Designing a minibinder for a gluconate 2-dehydrogenase subunit 3 family protein

A loop tyrosine, offering both an aromatic ring and a hydrogen-bonding hydroxyl, marks the binding site on this target, a gluconate 2-dehydrogenase subunit 3 family protein from Chloroflexota. Every structure and outcome here is predicted, and none is measured.

Target sequence: MSSTMSALFDECQLRCLAALLDTLIPPDDFPGAWDAGVGDYLQRQLQGDLADLGSSYHDFLRCLDAAARHLHKRDFADLALDARSELLHKVENHQITASWMLEPGKFFPKIVEHCGEGYYSDPGNGGNREGIAWQMIGFEVRG

Starting binder, 90 residues: VKEIFREIVEIFERLVQGNISFEEFREAHRRFRELLEELERAMESVDRDEAKKEMEEVLERFFREATDEESKRALRRLRAFMRAQGFLFR

Here is the predicted structure of the unmutated complex.
């Protein structure tokens, strides 16, 4: 059994995943989902409890890049937050489809659920790195 | 304090159970942060130990009413989160 966290995603897929997660929980006064370790959380879960969803994650990320290139001539990760958000809205409303994944909008809610679980988890599970989500309260400042 | 915390519990369950749209998720995350800040401010104007007792009662009521393991797991996560932040007794 591998004791190291094997990469389930290649470099391009990780860029896309990081952008996806940071669209769900964008960085602001606090780190977004990616720097909070949600990607690490997902990779651990996909090697364990969520092992059956690995191919669905790969197909979904491929859908995002294909849609981004079709609509904007850029990879998903290269889009501004507003454009990434608009694209995810299209996914959620079943306006995006691909021959390898006909209904990415049916899978997307699972990704949202996993992101929340990862962001607010105990740090030992790979997410909420060094308790970032747990440190959020005393640092939040608005006028 | 009780009303703010009750909303915190309800929003947290939505954040970690996922059955909401992308737009609802981002709004819930922002609202959760706002509610925590409101709670901190509200606790500055009252007896903090008494506020913690009230929040523990609210949380215990949610635990008693929870009928599935997913809901109980969300409540346990929130309790750990709030204890780490100093909003609940350790």
């Amino acid at each position: 059994m591998s004791s190291t966290m094997s990469a389930l995603f290649d470099e391009c897929q990780l860029r896309c995943l990081a952008a996806l997660l940071d669209t769900l929980i964008p960085p602001d006064d606090f780190p977004g989902a990616w720097d909070a370790g949600v990607g690490d959380y997902l990779q651990r879960q996909l090697q364990g409890d969520l092992a059956d969803l690995g191919s669905s994650y790969h197909d979904f990320l491929r859908c995002l890049d294909a849609a981004a290139r079709h609509l904007h001539k850029r990879d998903f990760a290269d889009l501004a937050l507003d454009a990434r958000s608009e694209l995810l809205h299209k996914v959620e409303n079943h306006q995006i489809t691909a021959s390898w994944m006909l209904e990415p909008g049916k899978f997307f809610p699972k990704i949202v659920e996993h992101c929340g679980e990862g962001y607010y988890s105990d740090p030992g599970n790979g997410g909420n790195r060094e308790g970032i989500a747990w440190q959020m309260i005393g640092f939040e400042v608005r006028g | 304090v009780k009303e703010i915390f009750r909303e915190i519990v309800e929003i947290f369950e939505r954040l970690v159970q996922g059955n909401i749209s992308f737009e609802e998720f981002r709004e819930a995350h922002r609202r959760f942060r706002e509610l925590l800040e409101e709670l901190e401010r509200a606790m500055e104007s009252v007896d903090r130990d008494e506020a913690k007792k009230e929040m523990e009662e609210v949380l215990e009521r949610f635990f008693r009413e929870a009928t599935d393991e997913e809901s109980k797991r969300a409540l346990r996560r929130l309790r750990a989160f709030m204890r780490a932040q100093g909003f609940l007794f350790r």

That tyrosine is target Y120. Changes always refer to the binder, and each variant is built on and compared with the running best, initially the starting design.

Q: In helix 2, binder H29 touches target I25 and Y119 and hydrogen-bonds to Y120, while binder E37 grazes target I137. Would H29Y+E37D be a predicted step backward?

A: Yes, a large one. The binder can no longer be placed reliably. Tyrosine may be too bulky for the histidine's site, though the two changes are not separated.

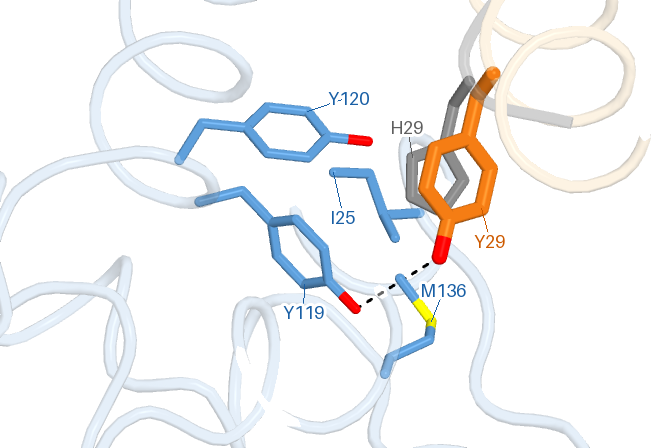
H29Y, with the old side chain gray, the new one orange, and target I25, Y119 and Y120 blue. Dashes in these pictures mark polar contacts in a single prediction; a bond that most other predictions lack is treated as absent in the text.

Q: Binder L15, in helix 1, rests against target Y120. True or false: L15I strengthens predicted binding.

A: False; it is essentially unchanged, and the starting design stays. Isoleucine, similarly sized and hydrophobic, keeps the contact.

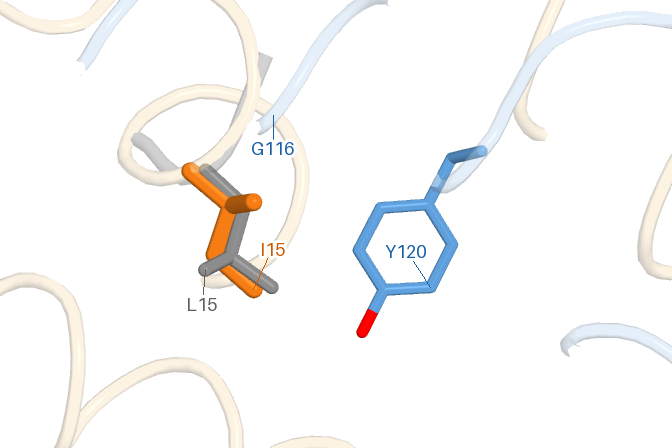
L15I beside target G116 and Y120.

Q: Binder E23 (helix 2) hydrogen-bonds to target H89, while binder E40 (helix 2) and A80 (helix 4) lack steady contacts. Is predicted binding preserved, improved, or reduced following E23D+E40A+A80N?

A: Improved, making this the running best. D23 keeps the hydrogen bond and also packs against target H89, A40 meets target F139, and N80 grazes target D122. Shorter side chains at 23 and 40 may allow a closer fit, but no change can be credited alone.

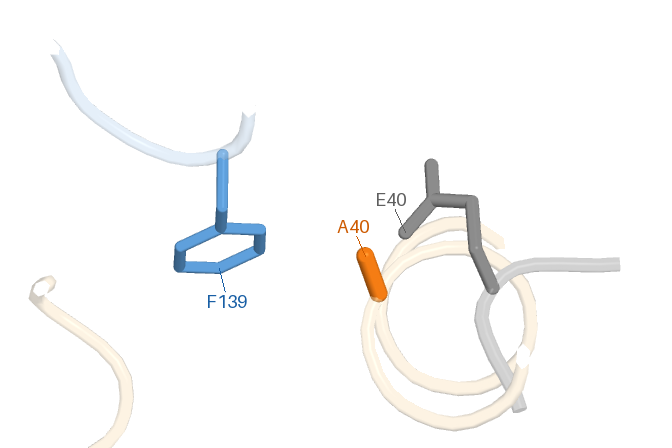
E40A beside target F139.

Q: Binder F12 (helix 1) touches target Y120, and binder F25 (helix 2) covers target L24, I25, V112 and G116. Is F12M+F25I expected to improve binding, or is it a liability?

A: It's a predicted liability. The binder shifts. M12 keeps its contact, but the new isoleucine gives up target L24 and G116 while gaining C115, perhaps covering this hydrophobic patch less well than a ring.

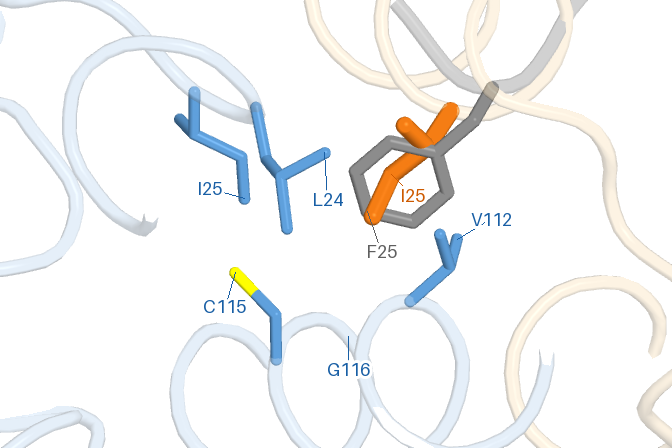
F25I among target L24, I25, V112, C115 and G116.

Q: Binder V16, in helix 1, lies against target E117. Which better describes the V16S variant: a stronger predicted binder than the running best, or a weaker one?

A: A stronger one, and it is carried forward. S16 has no steady contact, and binder E70 no longer sits near the like-charged target E113. Removing a greasy group from beside a carboxylate may help, as may the reduced repulsion.

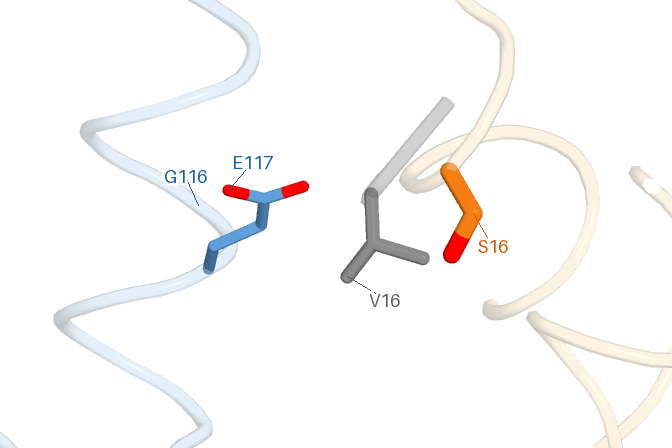
V16S beside target G116 and E117.

Q: Binder F22 (helix 2) sits among target T23, L24, S85, L88, H89 and F108, and binder F81 (helix 4) touches target Y120 and W134. Would F22M+F81Y be a predicted step backward?

A: No, a step forward, and the new running best. M22 keeps all those neighbors except T23, along with a backbone hydrogen bond to target E92. Y81 trades target W134 for N128, and binder R77 gains a hydrogen bond to the target's G116 backbone. Flexible methionine may suit the pocket, and tyrosine a polar neighbor, but their contributions are not separated.

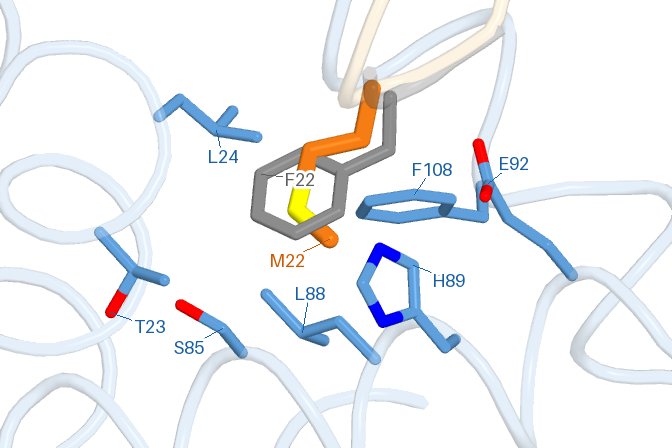
F22M among target L24, S85, L88, H89 and F108.

Q: Binder L15 touches target Y120, binder R33 (helix 2) forms a salt bridge with target D28 and touches F30, and binder R77 (helix 4) contacts target G116 and E117. True or false: L15I+R33K+R77M strengthens predicted binding.

A: False; it gets weaker. I15 and K33 keep their contacts, but the binder shifts and M77 moves to target Y120 and S121. Methionine's side chain cannot donate arginine's hydrogen bond, which may contribute.

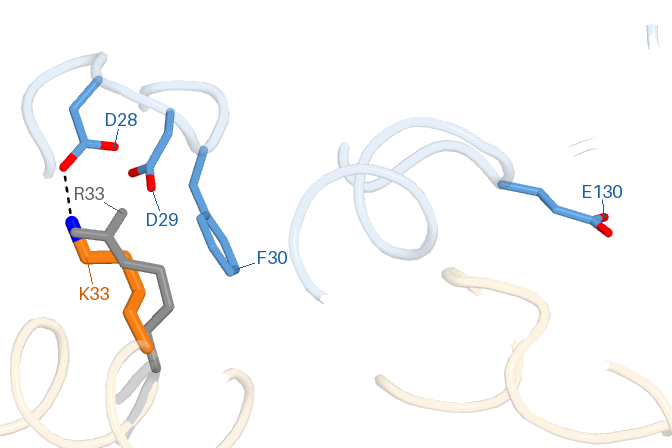
R33K beside target D28 and F30.

Q: Binder L15 touches target Y120, while binder S16 has no steady partner. Is predicted binding preserved, improved, or reduced following L15I+S16V?

A: Reduced. V16 returns to target E117, and binder R77 loses its hydrogen bond. Since L15I alone is neutral earlier, valine is the likelier cause.

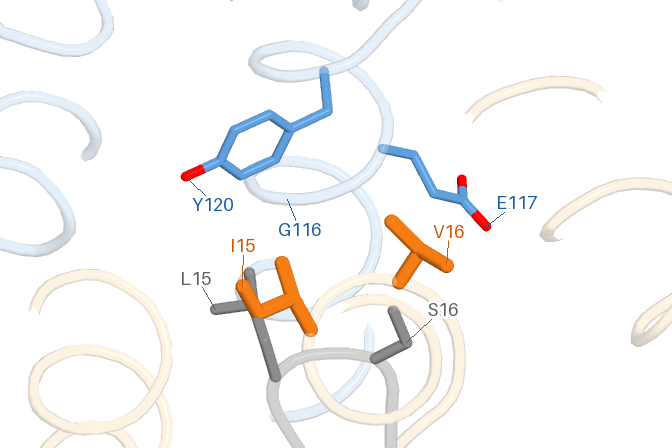
L15I+S16V beside target G116, E117 and Y120.

Q: Binder F12 touches target Y120, binder R48 (helix 3) grazes target R142, and binder R77 bonds to target G116. Is F12M+R48F+R77N expected to improve binding, or is it a liability?

A: It's a large predicted liability. M12 adds target W134 and F48 lies against target R142, but N77 loses contact, perhaps being too short. The binder shifts, and its Y81 leaves target Y120 and N128.

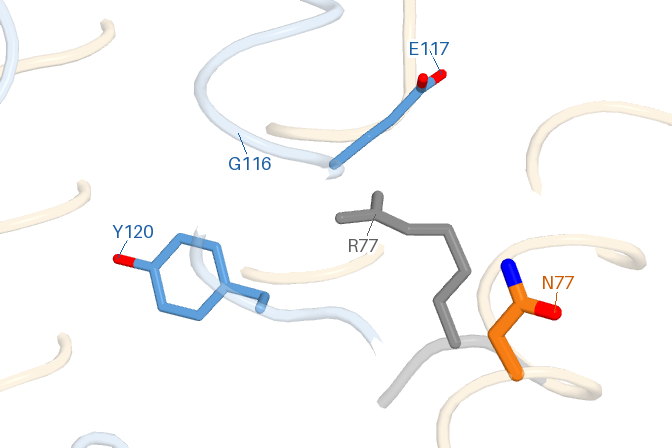
R77N beside target G116, E117 and Y120.

Q: Binder R33 pairs with target D28 and leans on F30. Which better describes R33K alone: a stronger predicted binder than the running best, or a weaker one?

A: A weaker one. Lysine keeps both contacts and adds target W134, so local contacts do not explain it. The cost may be indirect, as binder R77 loses its hydrogen bond and binder Y81 leaves target N128.

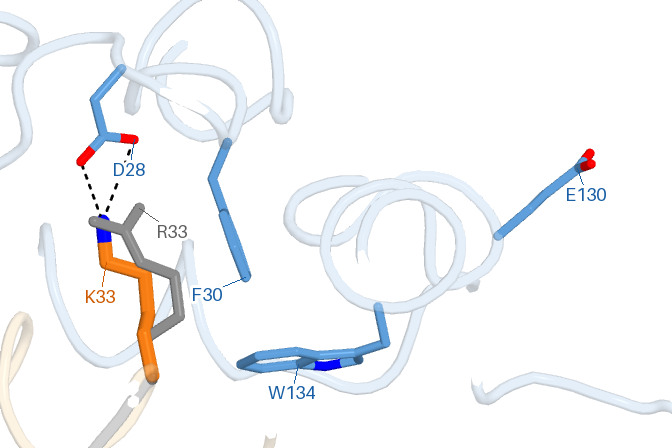
R33K beside target D28, F30 and W134.

Q: Binder M22 occupies the pocket of target L24, S85, L88, H89 and F108. Would M22Y be a step backward?

A: Yes, predicted binding worsens greatly. Y22 hydrogen-bonds to target S85, but the binder shifts, and its R26 and R77 lose their bonds to the target backbone. Since phenylalanine fits here, the added hydroxyl may demand too much room.

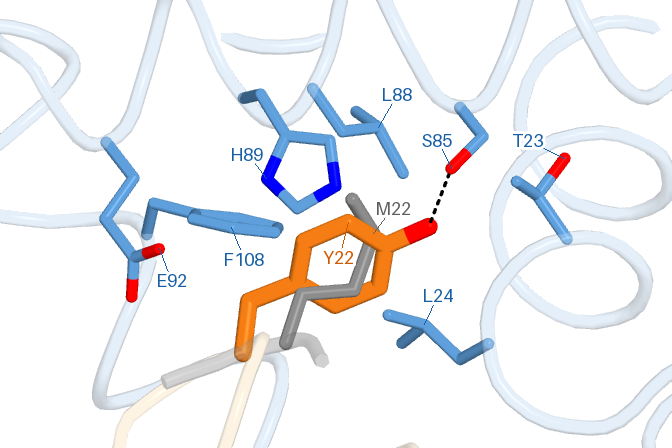
M22Y among target L24, S85, L88, H89 and F108.

Q: Binder L36 (helix 2) touches target W134, binder R77 bonds to target G116, and binder A84 (helix 4) touches target P123. True or false: L36H+R77Q+A84M strengthens predicted binding.

A: False; it gets much weaker. In a shifted pose, H36 moves to target M136 and I137, Q77 only skims the surface, and M84 has no steady contact. Helix 4 plausibly loses its footing.

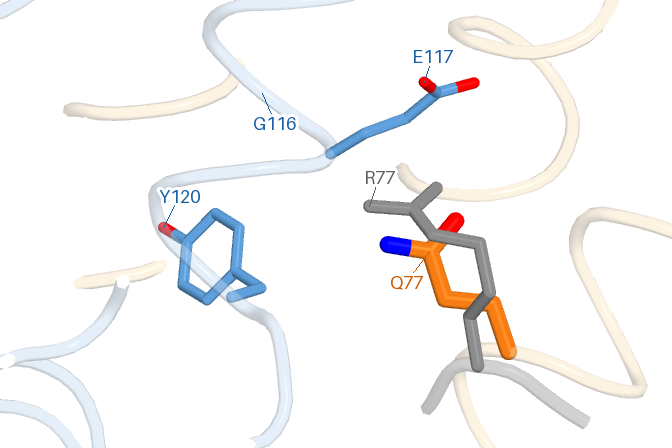
R77Q beside target G116, E117 and Y120.

Q: Binder I20, in a loop, grazes target V112, and binder L36 touches target W134. Is predicted binding preserved, improved, or reduced following I20V+L36T?

A: Reduced. V20 still grazes its neighbor, T36 moves to target I137, and binder E70 again nears target E113. Small, polar threonine may be a poorer partner for tryptophan.

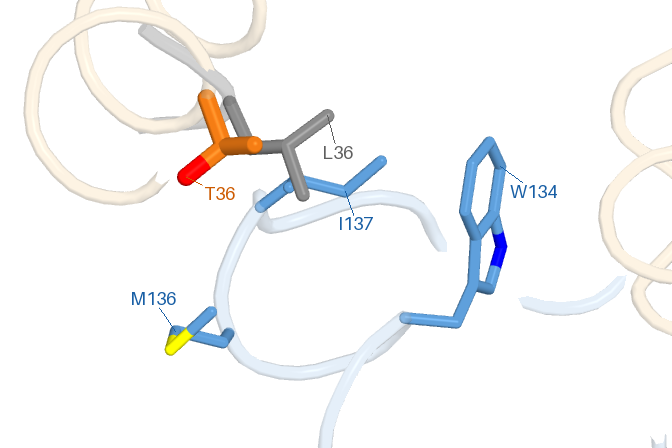
L36T beside target W134, M136 and I137.

Q: Binder R33 pairs with target D28, while binder T67, in a loop, has no steady contact. Is R33K+T67E expected to improve binding, or is it a liability?

A: It's a predicted liability. The salt bridge survives, E67 finds no partner, and binder R77 loses its hydrogen bond. R33K, unfavorable alone, probably accounts for the result.

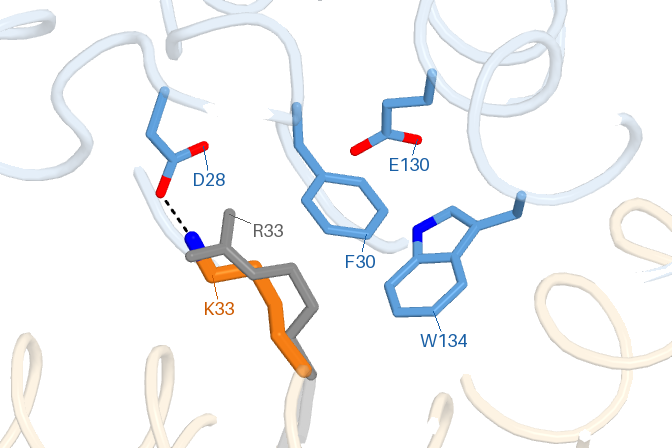
R33K near target D28, F30, E130 and W134.

Q: Binder F12 touches target Y120, binder D23 bonds to target H89, and binder F25 covers the hydrophobic patch. Which better describes F12W+D23Q+F25M: a stronger predicted binder than the running best, or a weaker one?

A: A much weaker one. W12 keeps its contact, but Q23 leaves target H89 and M25 loses target L24 and I25. Loosening two neighboring anchors likely contributes.

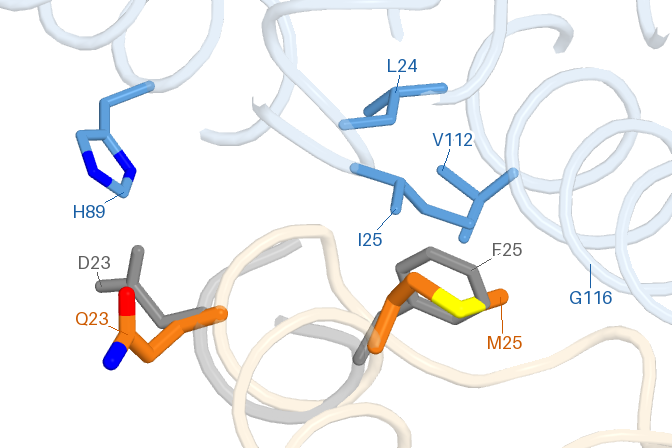
D23Q+F25M among target L24, I25, H89, V112 and G116.

Q: Binder L36 touches target W134, and binder R48 grazes target R142. Would L36T+R48Y be a step backward?

A: Yes, predicted binding worsens sharply. T36 loses contact, Y48 meets target E140, and the binder shifts, taking its R77 off target G116 and E117. Lost hydrophobic packing at 36 may again be part of the cost.

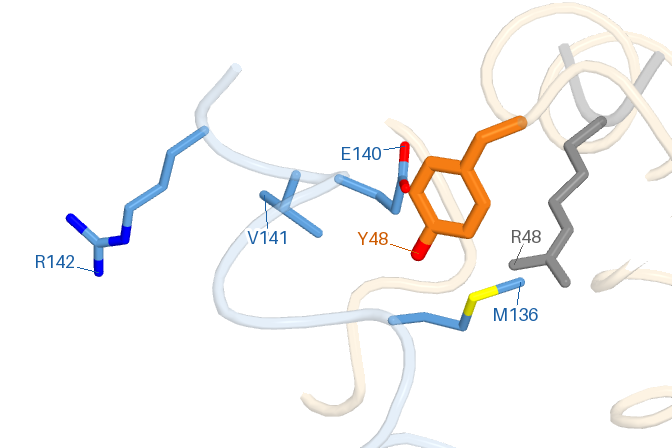
R48Y beside target E140 and R142.

Q: Binder F12 and F32 (helix 2) both touch target Y120, and binder F25 covers the hydrophobic patch. True or false: F12L+F25V+F32Y strengthens predicted binding.

A: False; it gets weaker. The pose moves, and although L12 and Y32 still reach target Y120, V25 retains only target V112. Valine is probably too small to span the patch.

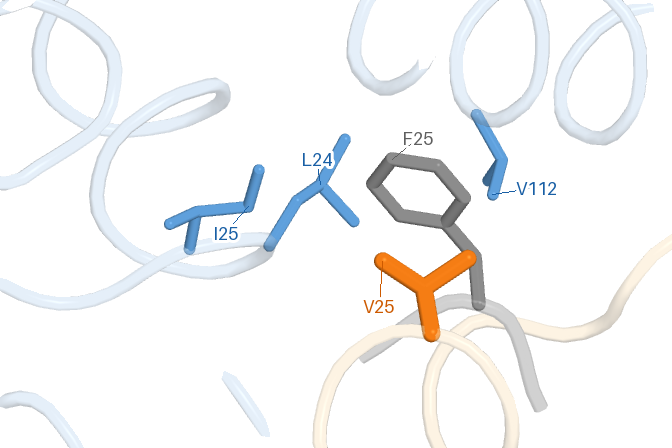
F25V near target L24, I25 and V112, with the old binder laid onto the new pose.

Q: Binder F87, in a loop, rests on target F139. Is predicted binding preserved, improved, or reduced following F87M?

A: Greatly reduced. M87 touches target F139 and W134, but the binder shifts, its Y81 leaving target Y120 and N128 and its R77 losing the hydrogen bond. The aromatic pairing may help set the binder's orientation.

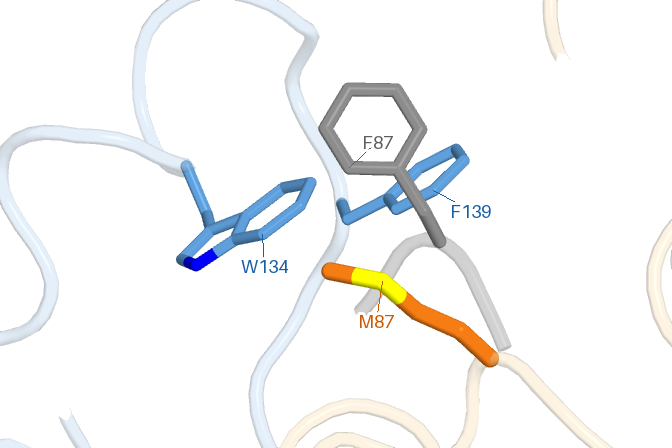
F87M near target W134 and F139, with the old binder laid onto the new pose.

The overall best design carries V16S+F22M+E23D+E40A+A80N+F81Y. It has a confidently modelled interface and is predicted to bind far better than the start.

Final sequence: VKEIFREIVEIFERLSQGNISMDEFREAHRRFRELLEELARAMESVDRDEAKKEMEEVLERFFREATDEESKRALRRLRNYMRAQGFLFR

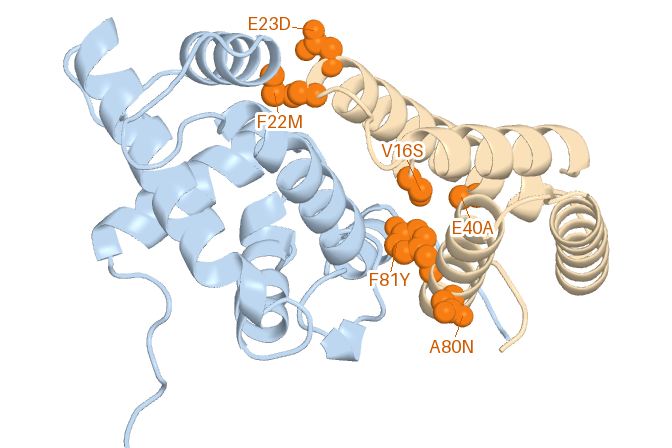
The whole final complex, with the target pale blue, the binder pale orange, and side chains that differ from the start as orange spheres.

The predictions favor a binder that surrounds target Y120 with F12, L15, F32 and Y81, plus a hydrogen bond from H29. Along helix 2, they favor methionine at 22 in the pocket by target L88, aspartate at 23 for target H89, and phenylalanine at 25 across the hydrophobic patch. Leucine at 36 meets target W134, while alanine at 40 and phenylalanine at 87 meet target F139. Arginines at 26 and 77 reach the target backbone, and another at 33 pairs with target D28. Several of these preferences rest on combined changes, and position 26 is never varied.

The clearest things to avoid in the binder are valine at 16, where small, polar serine does better, tyrosine at 22, lysine at 33 and methionine at 87. Variants replacing binder F25, H29, L36 or R77 also fare worse, and new contacts are not predicted to compensate when the bond from binder R77 to target G116 is lost.